An aspartate sits on a helix of the target, a DUF503 domain-containing protein from a Deltaproteobacteria bacterium, with two methionines further along that helix and a strand running nearby. The binder is a nanobody that covers both helix and strand. Every structure and every change in binding described here is computed, and none is measured in the lab.

The target sequence is MVIGTLKVQVRIEGSRSLKDKRRVLKSVKDRISNMNIATAEVEDQELWQVSTLGFATVSNDPGHANSTMDHLMNLLMRHPGMDIVDSHLEIVHL

The starting nanobody is QVQLVETGGGLVQPGGSLRLSCTASGFTLGSIMMTWYRQAPGKQRELVAVIFSVGDGTNYTDSVRGRFTISRDNTKNMVYLQMNSLKPEDTAVYYCNVPTGSSWGQGTQVTVSS

Predicted complex (target, then binder):
């Protein structure tokens, strides 16, 4: 069993409230809803313009897990209103 | 223990070119996602370029697209960032990042000024 994880810190400069931030994060969650990726805000819940997002996928194949994380990173890099300021990827064999 | 060493920075005039190199020790780069970040004085670190784990797919932030090229040579365990048409706003410390590393290297300084 293989688990792919990606943790990113993002900056949302256009956000002026927690409601604004939640709208941006919901847009990300909606765009990845069909990718077999679990998603959560794992840190910075109280900040308006910063979020730390955790992502995970389960696979029987390390190549597939890597490909899923590639697609996710590409989507996050292109997502409007959000800039990646840090990232950490792991592929875990269980 | 994984260590990252960035090299190839320097002082260059606007419109010039530099090639940055990243060497990782303590593991084989193989088929893993690799990234370049940069941090200008007084600013947050920003993602610049990514080379994906599968194939030779890449992506870039809009400010460098068409000017910068990320590549790797798995036989030499190296990742590169070719920077062309450099602008003063590209001045920063550049860092490579690998998934298995938990810490940043020292980076390499790129300064673009006339």

Numbering runs sequentially along each chain, without an antibody scheme. Mutations are always in the binder, and each variant is made from and compared with the working design, the best so far.

Binder Phe52, in CDR2, rests against the target's helix at Asp70, Met73 and Asn74, while Pro99, in CDR3, meets the target's strand at Leu89. Does Phe52Tyr with Pro99Gly leave predicted affinity intact? Yes, it is about the same, and the working design stays. The pose changes, however: Tyr52 hydrogen-bonds to target Asn66 and reaches Leu89, while Gly99 has no lasting contact.

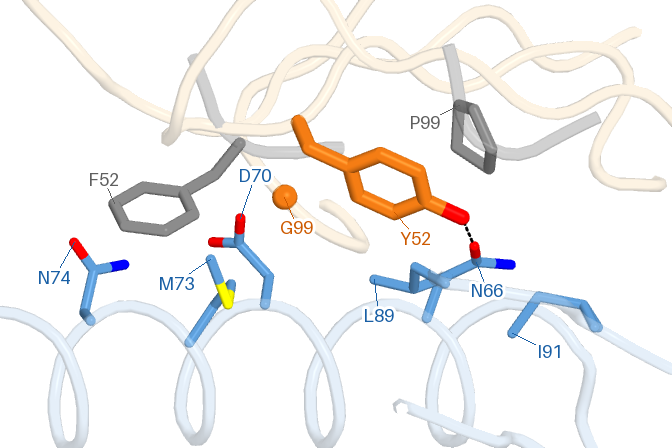
Phe52Tyr and Pro99Gly near target Asn66, Asp70 and Leu89, with old side chains gray, new ones orange and target residues blue. These views use one predicted model apiece and draw its polar contacts as dashes; the text goes by what most predictions agree on, which may be fewer bonds.

Binder Val50, in CDR2, touches target Met77, and Asn97, in CDR3, hydrogen-bonds to the backbone of target Ser87. Does a variant with Val50Ile and Asn97Ala gain or lose affinity? It gains predicted affinity, and both mutations carry forward. Ile50 spans target Met73 and Met77, its extra carbon plausibly suiting these greasy side chains. Ala97 gives up its hydrogen bond, but Pro99 forms a backbone one with target Leu89, so the credit cannot be assigned.

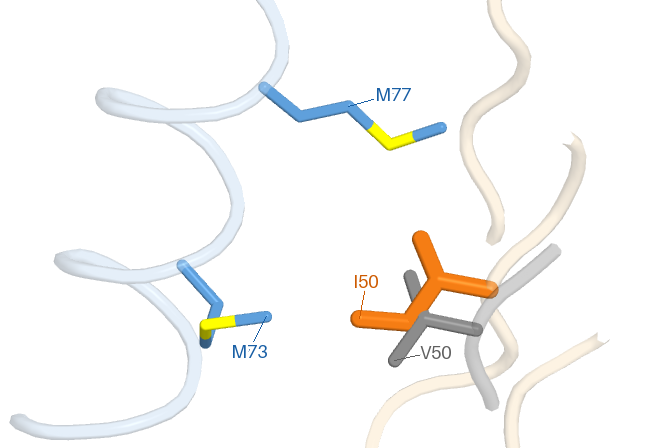
Val50Ile beside target Met73 and Met77.

Binder Phe52 lies on the helix, Ser53 hydrogen-bonds to target Asp70 through backbone and side chain, and Pro99 and Thr100 lie by target Leu89. Are Phe52Met, Ser53Asp, Pro99Ala and Thr100Lys together predicted to strengthen or weaken binding? They are predicted to weaken it greatly, with no reliable placement of the binder. Asp53 would bring a negative charge up to target Asp70, one possible cause among four.

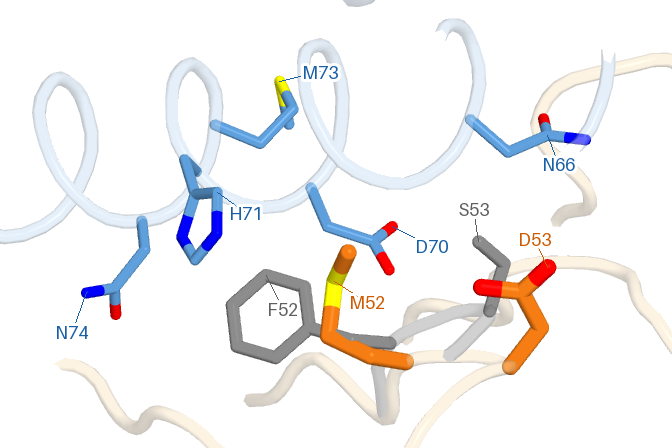
Phe52Met and Ser53Asp laid onto the earlier design's pose, near target Asp70, Met73 and Asn74.

Binder Ile50 and Phe52 cover the helix, Asn59 hydrogen-bonds to target Asn74, and Gly101 grazes the strand. Does predicted affinity survive Ile50Val, Phe52Trp, Asn59Asp and Gly101Leu? No, it drops sharply, and the complex is too uncertain to read. Tryptophan may crowd the helix while valine covers less of it, but neither is tested alone.

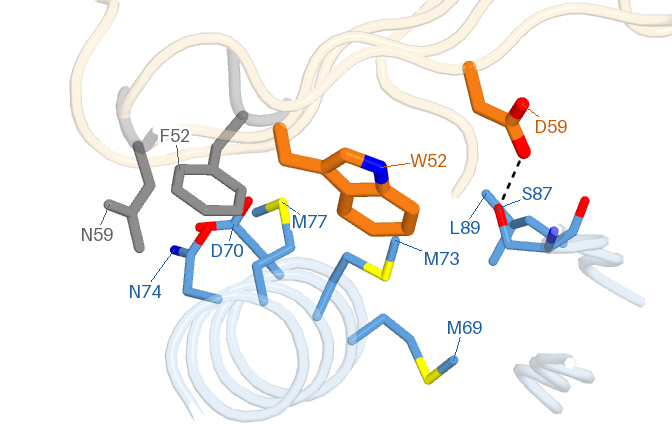
Phe52Trp and Asn59Asp near target Asp70, Met73, Asn74 and Met77.

Binder Phe52 and Ser53 meet target Asp70, Pro99 lies against target Ser87, and Ser102 hydrogen-bonds to target His88. Does the Phe52Ile, Ser53Arg, Pro99Ile and Ser102Gly variant gain or lose affinity? It loses predicted affinity. Ile99 spreads along target Ser87, His88 and Leu89, but Ile52 keeps only Asp70 and Gly102 drops its hydrogen bond. Arg53 forms no salt bridge with Asp70 and loses serine's bonds, suggesting that opposite charge cannot replace good geometry.

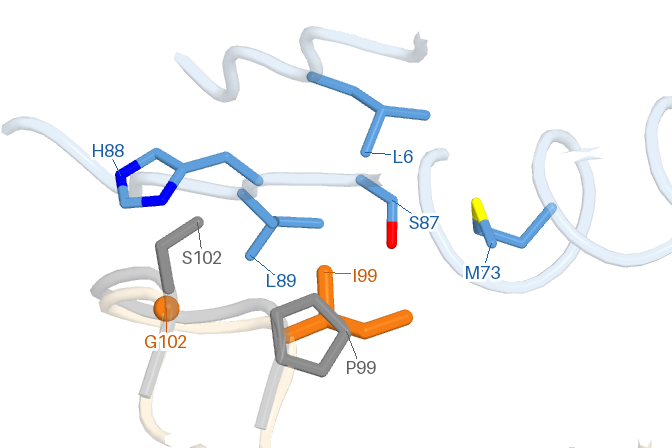
Pro99Ile and Ser102Gly near target Ser87, His88 and Leu89.

Binder Ile50 covers the two methionines, and Val54 touches target Ser67 while its backbone bonds to target Asp70. Would Ile50Thr with Val54Ile strengthen or weaken modelled binding? It weakens it severely, leaving no trustworthy pose. A hydroxyl probably suits the methionine patch poorly, though the larger residue at 54 may contribute.

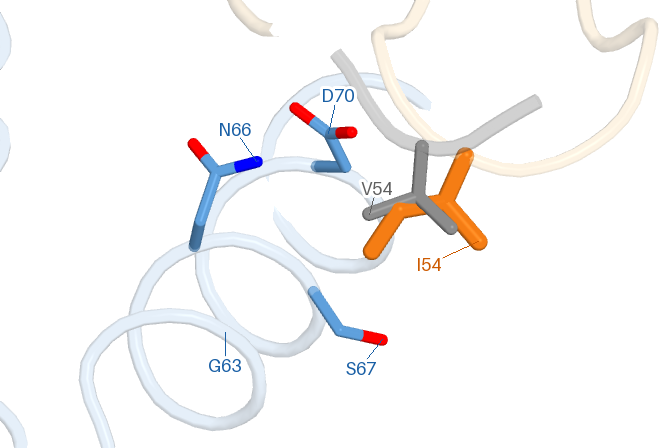
Val54Ile near target Asn66, Ser67 and Asp70.

Binder Ile32, in CDR1, and Ala97 have no stable target contact, Pro99 meets target Ser87 and Leu89, and Gly101 brushes the strand. Do Ile32Gln, Ala97Asn, Pro99Ile and Gly101Asn leave predicted affinity intact? It actually rises greatly, and all four enter the working design. Ile99 keeps the backbone bond to target Leu89 and reaches target Leu6, while binder Met33 adds target Met69, although binder Arg45 loses its salt bridge to target Asp86. The other new side chains make little or no contact, so hydrophobic filling by Ile99 is a likely but unisolated explanation.

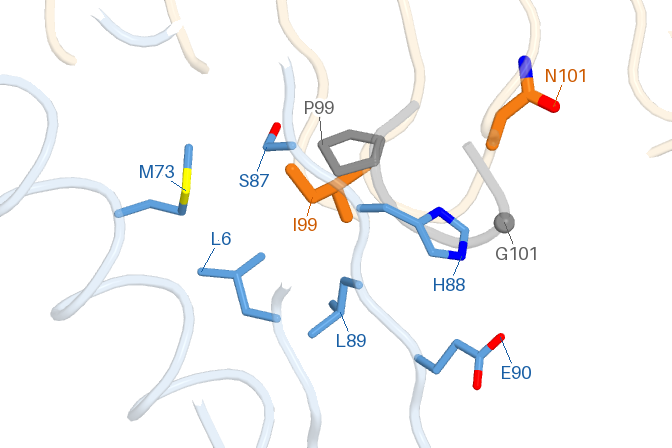
Pro99Ile and Gly101Asn near target Leu6, Ser87, His88 and Leu89.

Binder Val54 sits against target Asn66 and Ser67, and Thr100 against target Leu89. Is affinity gained or lost with Val54His and Thr100Glu? Predicted affinity is lost. His54 adds a hydrogen bond to the backbone of target Gly63, Glu100 still touches Leu89, and binder Asn59 slips off target Arg78. The contacts explain little, though a charge beside leucine may be costly.

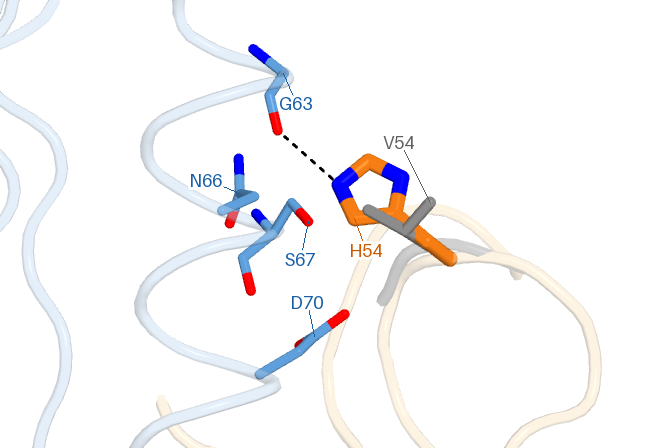
Val54His near target Gly63, Asn66, Ser67 and Asp70.

Binder Met33 touches target Met69, Asp70 and Met73, Ser53 and Val54 bond to Asp70, and Ile99 reaches target Leu6. Are Met33Arg, Ser53His, Val54Trp and Ile99Asn predicted to strengthen or weaken binding? They are predicted to weaken it greatly. Arg33 makes a salt bridge with Asp70 and Asn99 a hydrogen bond with target Ser87, but Met69, Leu6 and both CDR2 backbone bonds to Asp70 are lost. The new polar contacts apparently cannot repay those losses.

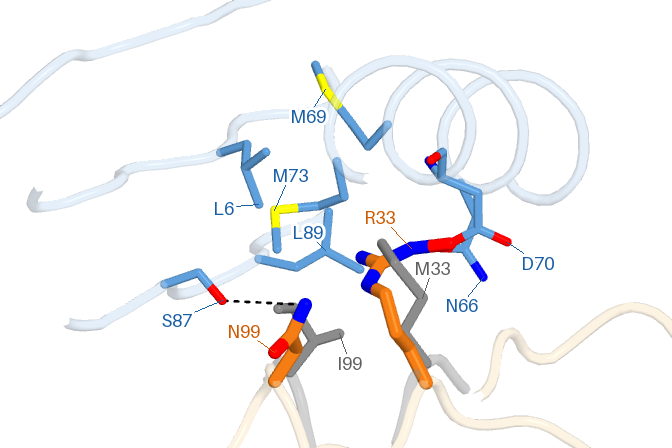
Met33Arg and Ile99Asn near target Leu6, Met69, Asp70 and Ser87.

Binder Ile50 and Asn59 share target Met77, while Asn101 and Ser102 skim target His88. Does predicted affinity hold with Ile50Tyr, Asn59Ile, Asn101Ser and Ser102Asp? No, it falls steeply, and no dependable pose emerges. Tyrosine may be too large for its space, and Ile59 has no side-chain group to hydrogen-bond with target Asn74.

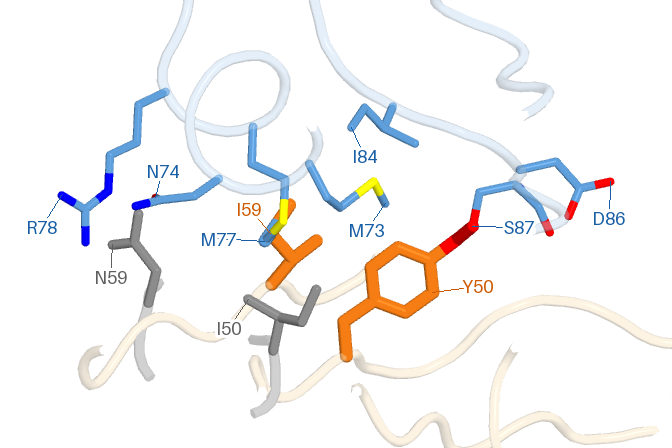
Ile50Tyr and Asn59Ile near target Met73, Asn74 and Met77.

Binder Leu29 and Ser31, in CDR1, make no lasting contact with the target. Does the Leu29Val and Ser31Gly variant gain or lose affinity? It gains predicted affinity and becomes the working design. Neither new residue engages the target, so contacts do not explain the gain, and an effect on loop shape is only a guess.

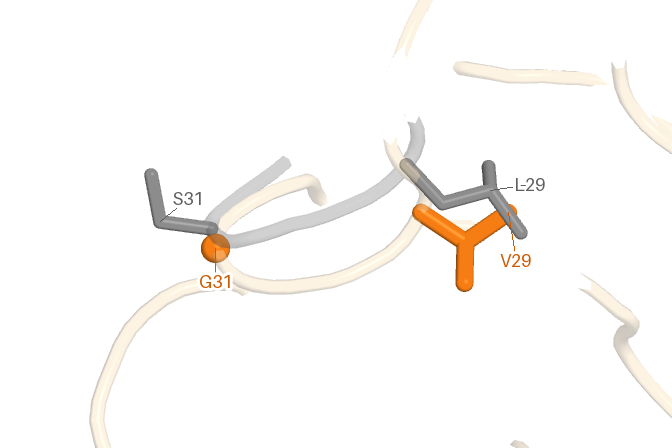
Leu29Val and Ser31Gly, with no target residue close enough to be drawn.

Binder Ile50 covers target Met73 and Met77, and Ile99 now touches target Leu6, Met73, Ser87 and Leu89. Would Ile50Val with Ile99Ala strengthen or weaken predicted binding? It weakens it. Val50 keeps only Met77, Ala99 keeps only Leu89, and binder Met33 leaves target Met69. Both shorter side chains withdraw from Met73, probably leaving the hydrophobic patch underfilled.

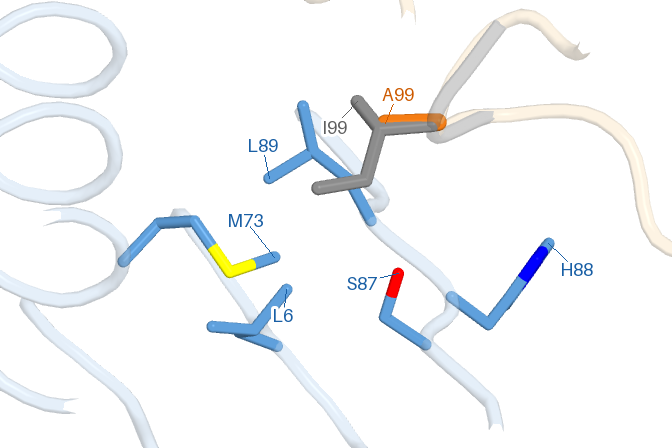
Ile99Ala near target Leu6, Met73, Ser87 and Leu89.

Next to binder Ile99 and its hydrophobic contacts, Thr100 touches target Leu89 and bonds through its backbone to target His88. Do Ile99Val and Thr100Ala leave predicted affinity intact? No, it drops. Val99 falls short of target Leu6 and Met73, and both Ala100 and binder Ser102 lose their bonds to His88. Even one carbon at 99 may matter, though the change at 100 could share the blame.

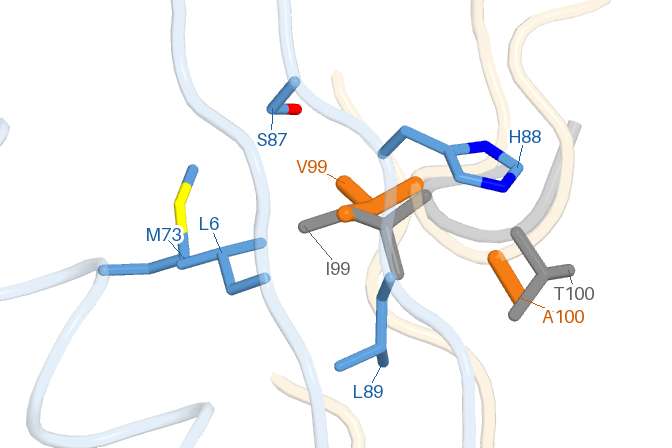
Ile99Val and Thr100Ala near target Leu6, Met73, His88 and Leu89.

Binder Ile50 and Ile99 both reach target Met73 in the working design. Does pairing Ile50Val with Ile99Ser gain or lose affinity? It loses a great deal of predicted affinity. Val50 again holds only target Met77, and Ser99 retains just the backbone bond to target Leu89. This differs from the earlier Ile50Val and Ile99Ala variant only at 99 and fares worse, suggesting that a small polar side chain fits there less well than a small nonpolar one.

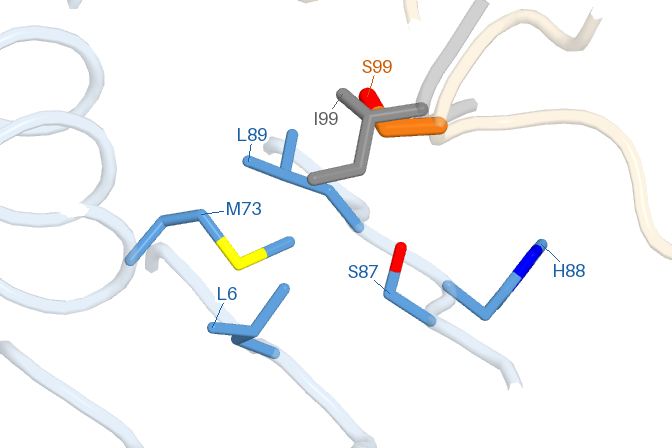
Ile99Ser near target Leu6, Met73, Ser87 and Leu89.

Binder Ser53 and Val54 bond to target Asp70, Asn59 bonds to target Asn74, and Asn101 grazes target His88. Are Ser53Asn, Val54Gln, Asn59Trp and Asn101Thr predicted to strengthen or weaken binding? They are predicted to weaken it greatly, and the binder's position becomes uncertain. Enlarging three residues along the helix may disrupt its hydrogen bonds.

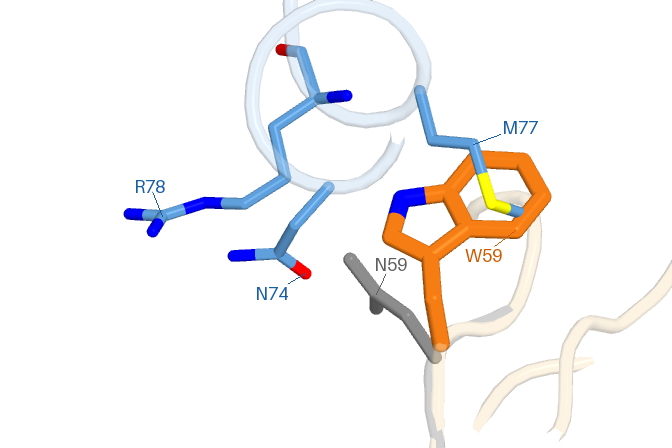
Asn59Trp laid onto the earlier design's pose, near target Asn74, Met77 and Arg78.

Binder Phe52 touches target Asp70 and Asn74, Ser53 bonds to Asp70, and Thr100 and Ser102 bond to target His88. Does predicted affinity withstand Phe52Met, Ser53Val, Thr100Trp and Ser102Asn? No, it drops. Met52 adds target Met73 and Asn102 keeps its bond, but Val53 has no hydroxyl for Asp70 and Trp100 only skims the strand. Binder Ile99 also leaves target Leu6 and Met73, so several losses probably combine.

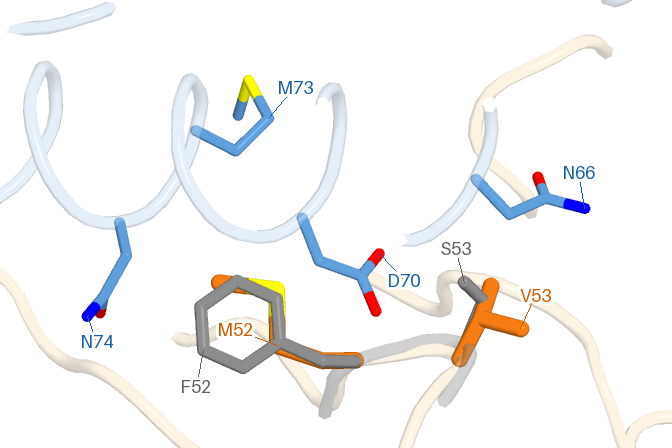
Phe52Met and Ser53Val near target Asn66, Asp70, Met73 and Asn74.

The best design overall carries Leu29Val, Ser31Gly, Ile32Gln, Val50Ile, Pro99Ile and Gly101Asn, with position 97 back to asparagine. Its interface is confidently modelled, and it is predicted to bind far better than the start.

Its sequence is QVQLVETGGGLVQPGGSLRLSCTASGFTVGGQMMTWYRQAPGKQRELVAIIFSVGDGTNYTDSVRGRFTISRDNTKNMVYLQMNSLKPEDTAVYYCNVITNSSWGQGTQVTVSS

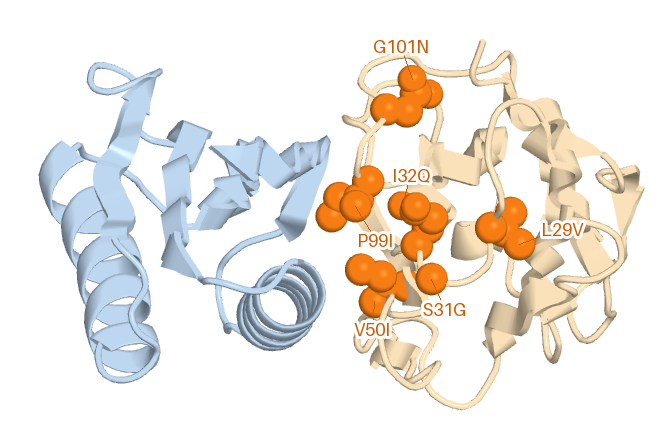
The whole final complex, with the target pale blue, the binder pale orange and side chains that differ from the start as orange spheres.

The predictions favor hydrophobic cover for the target's Leu6, Met69, Met73, Met77 and Leu89, supplied by binder Met33, Leu47 and isoleucines at 50 and 99. Around that patch they favor neutral hydrogen-bonding partners: binder Ser53 and the backbone of Val54 for target Asp70, and Asn59 for target Asn74, with Phe52 resting against both. Along the target's strand, binder Leu47 and Ile99 pair backbone to backbone with Ile84 and Leu89, Tyr37 bonds to Ser87, and Thr100 and Ser102 hold His88. Since mutations always come in groups, most preferences are inferences, but the predictions argue against smaller or polar side chains at 50 and 99, bulkier ones at 53, 54 and 59, and new charges beside target Asp70.